The target is translation initiation factor IF-1: MIETSGVIEKEQGNGFYLVTLEQPEGHQCLCRAAGKLTKFRIKLLAGDKVLVEISPYDLTRGRITYRERNAGAGGGRGGPKSSGNRPGGPRRK

The starting binder is an antibody Fv: VH: EVQLVQSGAEVKKPGSSVKVSCKASGGISNNDIISWVRQAPGQGLEWMGGIILIFGIANYAQKFQGRVTITADESTSTAYMELSSLRSEDTAVYYCARSRVSGQFLEIWGQGTLVTVSS VL: NFMLTQPHSVSESPGKTVTISCTRSSGSIGNNWVYWYQQRPGSAPTTVIYRNDERPSGVPDRFSGSIDSSSNSASLTISGLKTEDEADYYCQSPDSDSPGRVFGGGTKLTVL

In silico complex, binder last:
């Protein structure tokens, strides 16, 4: 799997999200959320910055593995750095 | 407009190797995938492998694992497919084709290179 | 690994409609995109459908693609058949989990 980052453009329905990747720049990929995101009730919305795993065998398909937090997004005031909705690692069940 | 021009026909003996070139007249970019597809006489299309330029990843069909190597030289805008340990069953027309990372259909095809394996 | 099965040949009269099927042997047809290629004798193939039902620029709208999950198959439909449509047609689909973009065996279309 190829790991890259992107921005959710829209929800496509049936659990699919259209994600515009940063590498390859501007490449659009149809992604499903990883089960852990659903299990921890992490909501995915258009505009969210995400990490995705794309298949090296079909670059049009991928899986969203992580939603990046809004902390530090140009804000003058950051919330606590506590990981309230982030498990103690990139993946947690 | 991009055209893919392949090297000329080759006659090879069993057990040898062949290296077919594929030059893109409009250049090769990181957004490109160069794929190789062969067609034995009177038979269908068979995907051999491809190279994803932005990631530098070459993928090969299981049937050809260990015998095929696909490379690209961006400075000369040329991709290569090398097939080793040739057998008579490898007699075919070998095509290169370009796709964009998005879409991933084989948009532009080379003219094909006939490789004949005979003793 | 999986196979894509196509009829060996189909025929139909000019002006009519033909459908070429492409059945996937394992895994859901809907999990990966399906592509369709046309090859006239002596020529390199060209793409007529990508991503199940999209046409590259320059491909007439009488070419269409569809997916049928219940039969685990894809279809290429050509309406308003012309003699120039006489060619071999191949479906292709990847696997997300292993190398290989599998081609179907090909279908020879004859326009009588």
């Amino acid at each position: 799997m190829i790991e890259t980052s992107g921005v959710i453009e829209k929800e496509q329905g049936n659990g699919f999200y259209l994600v515009t990747l940063e590498q390859p720049e501007g490449h659009q990929c149809l992604c499903r959320a990883a089960g852990k995101l659903t299990k921890f009730r992490i909501k995915l919305l258009a505009g969210d910055k995400v990490l995705v795993e794309i298949s090296p065998y079909d670059l049009t398909r991928g899986r969203i593995t992580y939603r990046e937090r809004n902390a530090g997004a140009g804000g003058g005031r950051g919330g606590p750095k506590s990981s309230g909705n982030r498990p103690g690692g990139p993946r947690r069940k | 407009e991009v055209q893919l021009v392949q090297s000329g026909a080759e006659v090879k003996k069993p057990g040898s190797s062949v290296k077919v070139s594929c030059k893109a007249s409009g250049g090769i970019s990181n957004n490109d995938i160069i794929s190789w597809v062969r067609q034995a006489p009177g038979q269908g299309l068979e995907w051999m492998g491809g190279i994803i330029l932005i990631f530098g990843i070459a993928n090969y069909a299981q049937k050809f694992q260990g015998r095929v190597t696909i490379t690209a030289d961006e400075s000369t805008s040329t991709a290569y497919m090398e097939l080793s340990s040739l057998r008579s069953e490898d007699t075919a027309v070998y095509y290169c084709a370009r796709s964009r990372v998005s879409g991933q259909f084989l948009e532009i095809w080379g003219q094909g290179t006939l490789v004949t394996v005979s003793s | 690994n999986f196979m894509l099965t196509q009829p060996h040949s189909v025929s139909e009269s000019p002006g009519k409609t033909v459908t070429i099927s492409c059945t996937r042997s394992s895994g859901s047809i809907g999990n990966n995109w399906v592509y369709w290629y046309q090859q006239r004798p002596g020529s390199a193939p060209t793409t007529v459908i990508y991503r199940n039902d999209e046409r590259p620029s320059g491909v007439p709208d009488r070419f269409s693609g569809s997916i049928d999950s219940s039969s685990n198959s894809a279809s290429l439909t050509i309406s308003g058949l012309k003699t120039e449509d006489e060619a071999d047609y191949y479906c292709q689909s990847p696997d997300s989990d292993s190398p290989g973009r599998v081609f179907g065996g090909g279908t020879k279309l004859t326009v009588l």

Binder residues carry the prefix HC or LC, for heavy or light chain, and are numbered sequentially along each chain. Residues without a prefix belong to the target. Every structure and effect described here comes from a computational model, and none has been confirmed by experiment.

The site centres on a target loop running from Ser55 to Thr60 and extends onto nearby strands. In the starting design, HC Ile52, HC Ile54, HC Phe55 and HC Ile57 cover a hydrophobic patch that includes Ile2, Pro24 and Leu59. LC Trp33 lies against Leu30 and Thr60, while HC Asn59 and LC Pro99 meet Tyr57. Each step mutates the parent, meaning the best design so far.

What happens on changing HC Ile33 to Phe in CDR-H1 and HC Phe55 to His in CDR-H2?

Prediction: The pair is predicted to diminish binding and is dropped. In the parent, HC Ile33 only grazes Leu59, whereas HC Phe55 rests against Ile2, Pro24 and Ile54 of the target. The variant cannot be placed reliably, so its contacts are unknown. A more polar histidine may suit that patch poorly, though the added bulk at HC 33 could also matter.

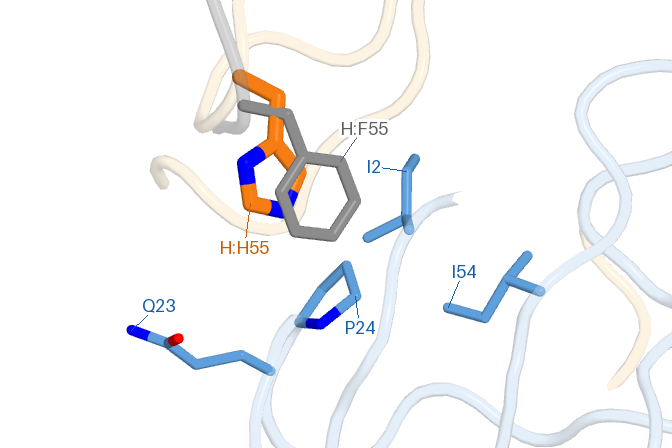
HC Phe55 to His is shown with the old side chain in gray, the new one in orange, and target Ile2, Gln23, Pro24 and Ile54 in blue. Here and below, any dashes link polar atoms that lie close in one sampled model; the discussion ignores those that don't recur across predictions.

How does the design respond to LC Asn32 to Asp, in CDR-L1?

Prediction: It underperforms in silico, so the parent stays. LC Asn32 lightly touches both Asp58 and Arg61, and no dependable binding arrangement emerges for the variant. A new negative charge could attract the arginine, but repulsion from the target's aspartate may outweigh that.

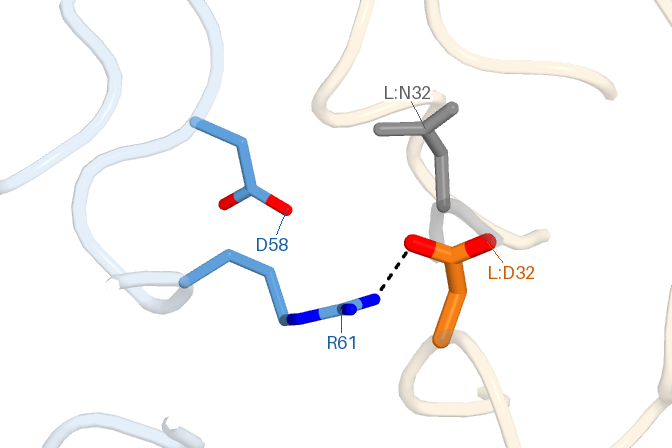
LC Asn32 to Asp is shown beside target Asp58 and Arg61.

What does LC Ser98 to Phe do in CDR-L3?

Prediction: This mutation is predicted to be harmful and is not kept. The serine just brushes Tyr57. Two aromatic rings can stack, but the modelled complex is too uncertain to show this, and the larger side chain may instead disturb the loop's fit.

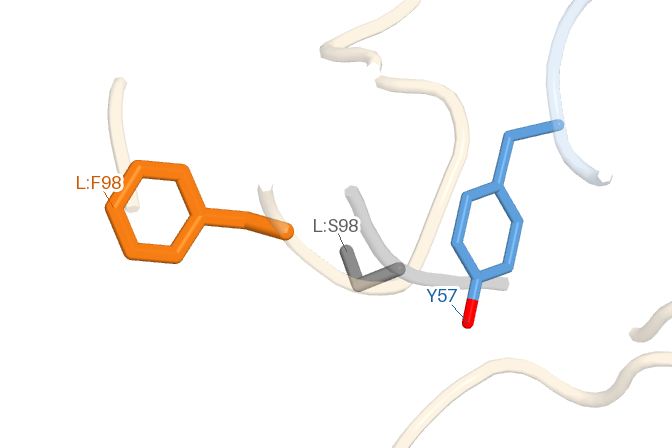
LC Ser98 to Phe appears with target Tyr57.

What follows from pairing HC Asn31 to Thr, in CDR-H1, with LC Asp95 to Glu, in CDR-L3?

Prediction: The combination is expected to reduce affinity, and the parent stands. HC Asn31 has no consistent contact with the target, and LC Asp95 only skims Tyr57. The variant has no trustworthy placement, and the contacts do not explain the loss.

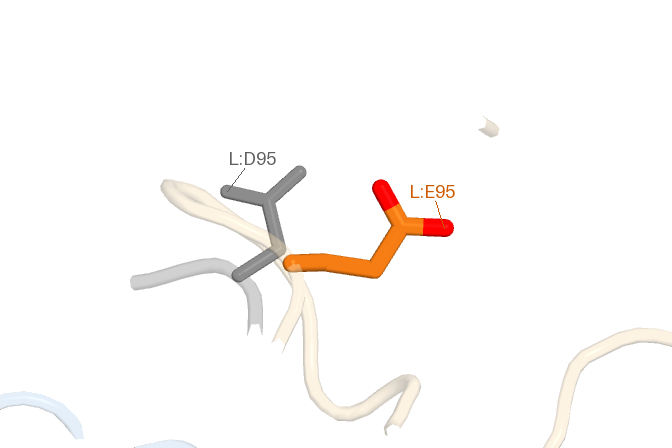
LC Asp95 to Glu is overlaid on the parent's pose, with no target residue near enough to draw.

What if the mutations are LC Asn31 to Met, in CDR-L1, and LC Asp95 to Met?

Prediction: Together they are predicted to destabilize the complex, and both are discarded. The original residues make only glancing contact, with Arg61 and Tyr57 respectively, and where the methionines sit is unresolved. Short polar side chains often help shape loops, which might explain why both variants that alter LC Asp95 fall behind, but neither tests it alone.

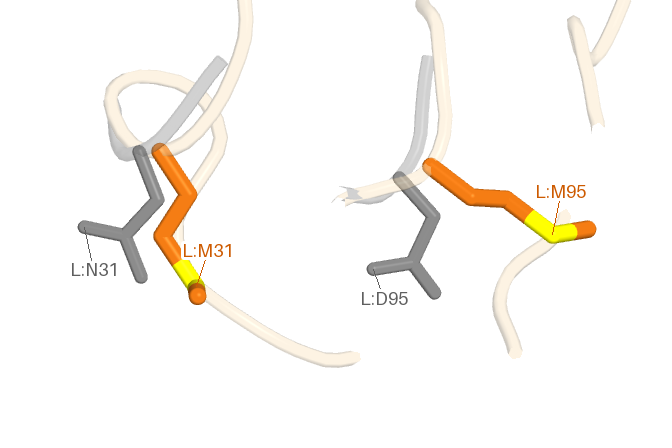
LC Asn31 to Met and LC Asp95 to Met are overlaid on the parent's pose, with no target residue in drawing range.

How does LC Ser96 to Asp, in CDR-L3, fare?

Prediction: It is predicted to diminish binding, so the serine stays. In the parent, its backbone forms a hydrogen bond with Ser55. Aspartate could in principle keep that bond, but the variant finds no reliable position on the target. Placing a negative charge near Asp58 is one possible cause.

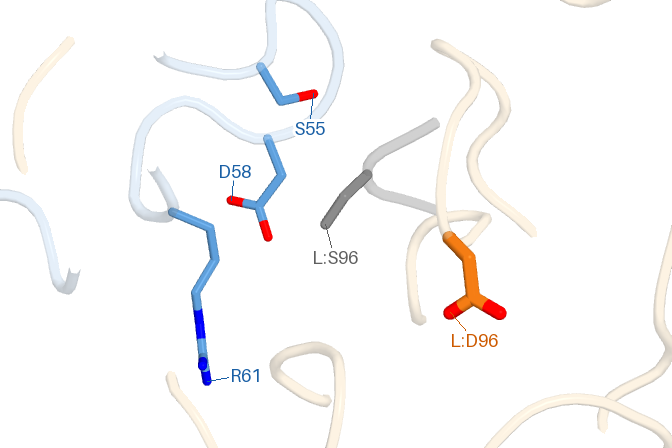
LC Ser96 to Asp is overlaid on the parent's pose near target Ser55, Asp58 and Arg61.

What comes of changing LC Asn32 to Ser and LC Trp33 to Tyr, neighbours in CDR-L1?

Prediction: The pair is predicted to boost binding greatly, and this variant becomes the parent. LC Tyr33 keeps the packing against Leu30 and Thr60, although the tryptophan's hydrogen bond to Thr60 is gone. LC Ser32 touches Asp58 and Arg61 as lightly as the asparagine does, and LC Ser96 now leans on Arg61. The smaller side chains may let the light chain settle better, but neither mutation can be credited alone.

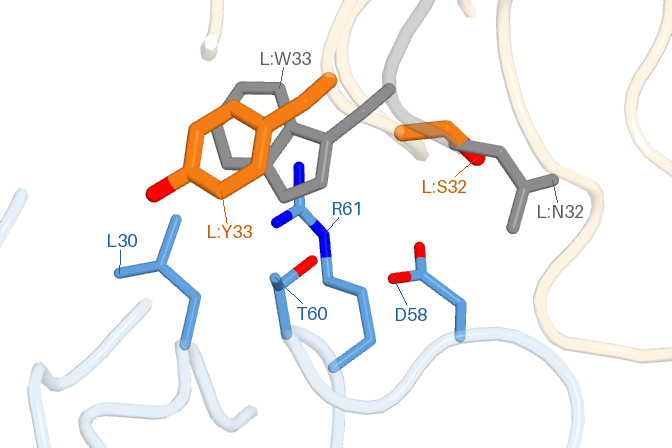
LC Trp33 to Tyr and LC Asn32 to Ser are shown with target Leu30, Asp58, Thr60 and Arg61.

What is the effect of LC Asn31 to Asp together with LC Ser98 to Glu?

Prediction: They are predicted to be harmless but bring no advantage, so the parent is retained. LC Asn31 now has a backbone hydrogen bond to Arg61, and aspartate preserves it. LC Glu98 stays at the fringe of Tyr57, while HC Phe55 picks up contact with target Ile54. Neither new charge appears to find a close partner.

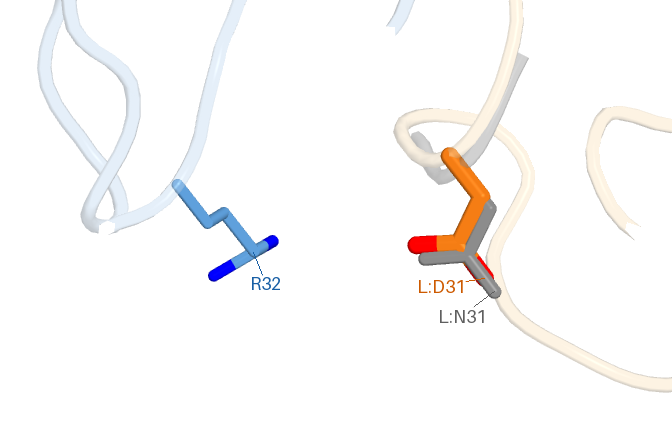
LC Asn31 to Asp is shown with target Arg32.

What happens with LC Gly30 to Ile, in CDR-L1?

Prediction: This mutation is expected to enhance affinity and is carried forward. Glycine scarcely reaches Phe16 and Arg61, whereas isoleucine packs against Asn14 and Phe16 and bonds to Arg61 through its backbone. The branched hydrophobic side chain probably covers surface that glycine leaves open, and it may also steady the loop.

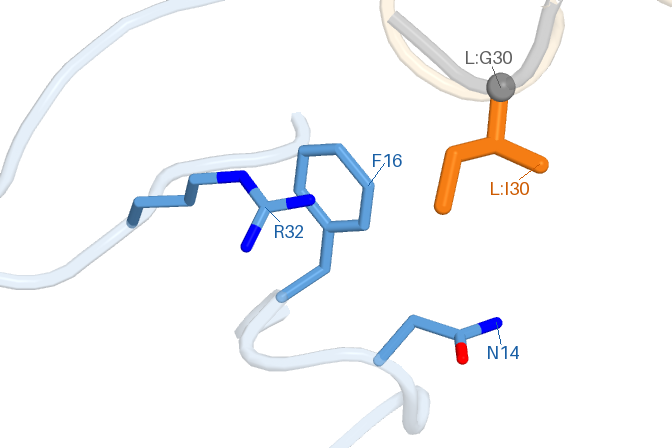
LC Gly30 to Ile is shown with target Asn14, Phe16 and Arg32.

How does LC Ser98 to Glu behave on its own?

Prediction: It performs about as well as the parent in silico and is not adopted. Glutamate, like serine, makes only slight contact with Tyr57. This position seems to accept a flexible polar side chain more readily than the rigid ring of phenylalanine.

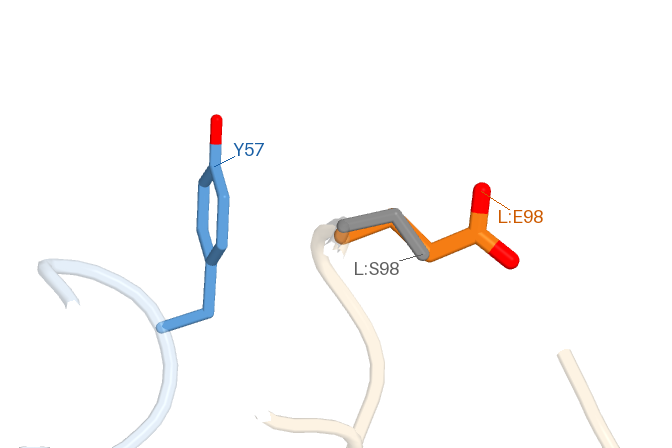
LC Ser98 to Glu appears beside target Tyr57.

What results from LC Tyr33 to Asn combined with LC Ser96 to Glu?

Prediction: The step is predicted to destabilize the complex severely and is rejected. LC Asn33 forms hydrogen bonds with Asp58, Thr60 and Arg61, but the ring's packing against Leu30 and Thr60 is lost. LC Glu96 gives up the Ser55 bond and the Arg61 contact, and merely grazes Met1 and Arg63.

The whole binder also shifts. HC Ile33 and HC Trp47 reach Tyr57, HC Ile52 trades Leu59 for Pro56, HC Phe55 leaves Leu59, and HC Ile57 leaves Ile2. The new contacts apparently cannot make up for the original hydrophobic fit, though either mutation could drive the shift.

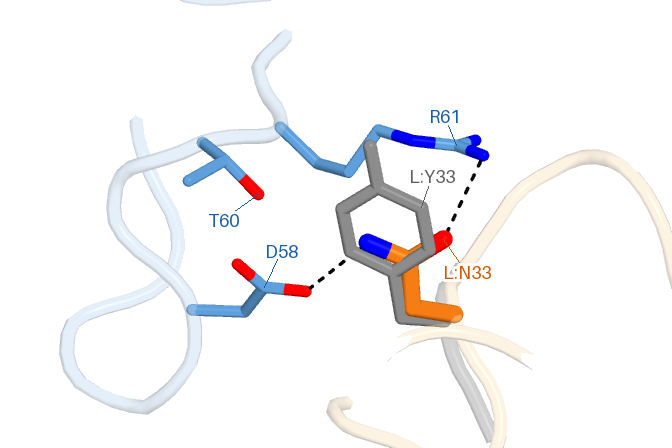
LC Tyr33 to Asn is shown with target Asp58, Thr60 and Arg61, with the parent overlaid on the variant's pose.

What does HC Asn59 to Arg do in CDR-H2?

Prediction: It is expected to reduce affinity sharply, so the asparagine remains. HC Asn59 forms a hydrogen bond with the backbone of Pro56 and lies against Tyr57. With arginine, no convincing complex is modelled. A bond to the target backbone demands precise reach, and the long, charged side chain probably cannot fit the same space.

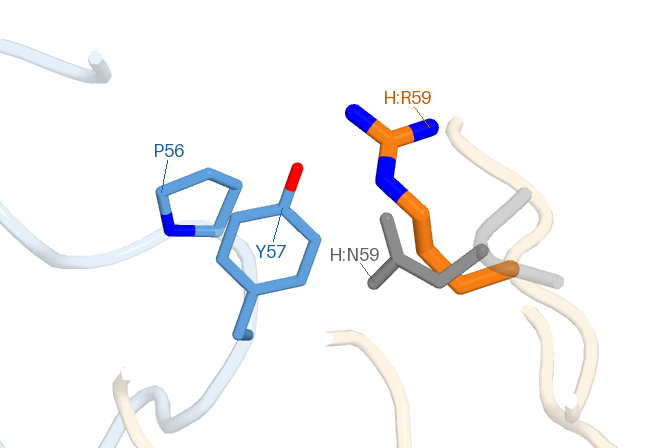
HC Asn59 to Arg is shown with target Pro56 and Tyr57.

What if LC Tyr33 to Asn is paired with LC Ser98 to Met?

Prediction: The variant underperforms in silico by a wide margin and is set aside. LC Asn33 loses Leu30 and hardly reaches Thr60, while LC Met98 stays as marginal to Tyr57 as the serine. Elsewhere, LC Ile30 comes off Asn14 and Phe16, and HC Phe55 comes off Leu59. Both steps that remove the ring suffer large predicted losses, suggesting that it supports the wider interface, although neither isolates it.

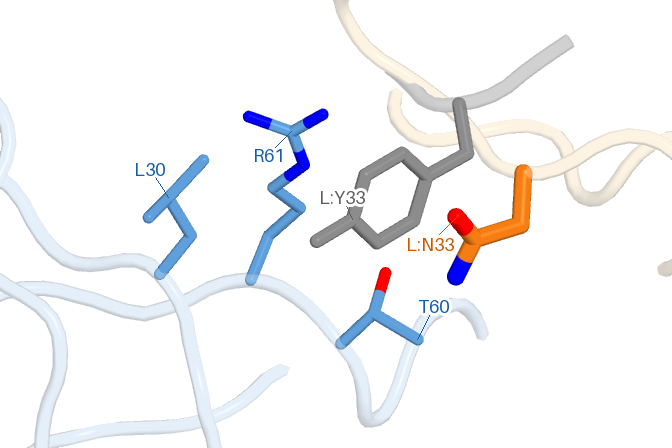
LC Tyr33 to Asn appears with target Leu30, Thr60 and Arg61.

How do LC Ser32 to Asn and, in CDR-L3, LC Pro99 to Gly work together?

Prediction: They are predicted to be very harmful, and neither is kept. In the parent, LC Ser32 brushes Asp58 and Arg61, and LC Pro99 sits against Tyr57. The variant's placement is uncertain. Glycine removes both a packing surface and a backbone constraint, which is a plausible cost, but restoring the asparagine may contribute too.

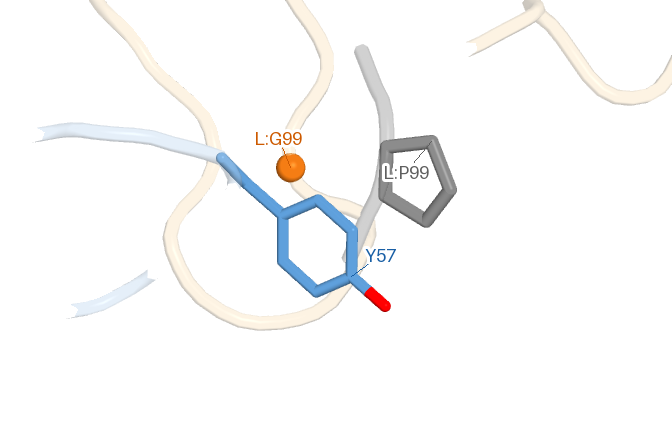
LC Pro99 to Gly is overlaid on the parent's pose beside target Tyr57.

What do LC Asn31 to Asp and LC Ser98 to Glu do now that LC Ile30 is present?

Prediction: Affinity is expected to stay about the same, and the parent is unchanged. The backbone bond from LC 31 to Arg61 persists, as does the faint contact between LC 98 and Tyr57. The swaps are probably tolerated because neither interaction depends much on the original side chain.

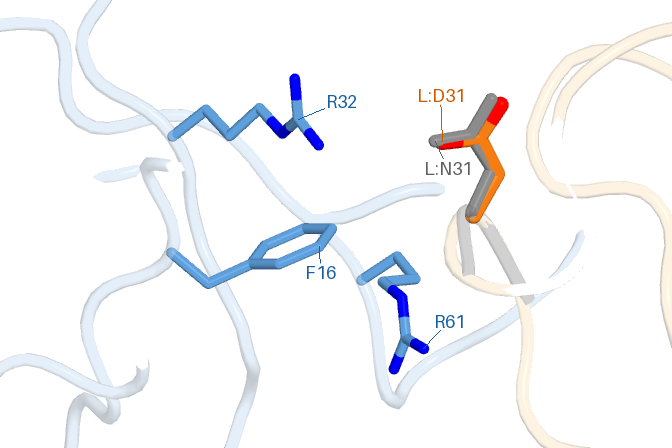
LC Asn31 to Asp is shown with target Phe16, Arg32 and Arg61.

The best design carries LC Gly30 to Ile, LC Asn32 to Ser and LC Trp33 to Tyr. It far outperforms the starting design in silico, and its interface is modelled with moderate confidence.

Its sequence is: VH: EVQLVQSGAEVKKPGSSVKVSCKASGGISNNDIISWVRQAPGQGLEWMGGIILIFGIANYAQKFQGRVTITADESTSTAYMELSSLRSEDTAVYYCARSRVSGQFLEIWGQGTLVTVSS VL: NFMLTQPHSVSESPGKTVTISCTRSSGSIINSYVYWYQQRPGSAPTTVIYRNDERPSGVPDRFSGSIDSSSNSASLTISGLKTEDEADYYCQSPDSDSPGRVFGGGTKLTVL

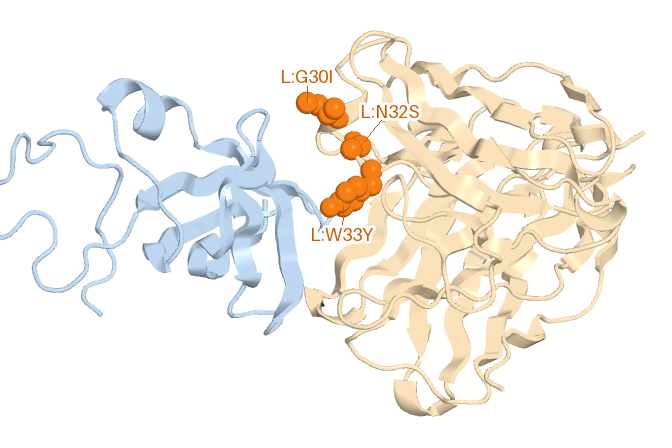
The whole final complex is shown with the target in pale blue, the binder in pale orange, and the side chains that differ from the start as orange spheres.

Against this target, the predictions favor hydrophobic packing supported by backbone hydrogen bonds. On the light chain, that means a hydrophobic side chain such as isoleucine at LC 30 for Asn14 and Phe16, and tyrosine at LC 33 for Leu30 and Thr60, paired with a small serine at LC 32. They also favor keeping LC Ser96 by Ser55 and Arg61, and LC Pro99 against Tyr57. On the heavy chain, they favor the short amide of HC Asn59 at the Pro56 backbone. The hydrophobic CDR-H2 residues around HC Phe55 cover Ile2, Pro24 and Leu59, and HC Val101 meets His27 and Leu59, though none of these is tested alone.

Acidic residues are tolerated at LC 31 and LC 98 without predicted benefit. The changes to avoid are aspartate at LC 32 or LC 96, phenylalanine at LC 98, arginine at HC 59, and combinations that give up the ring at LC 33, even when they add hydrogen bonds.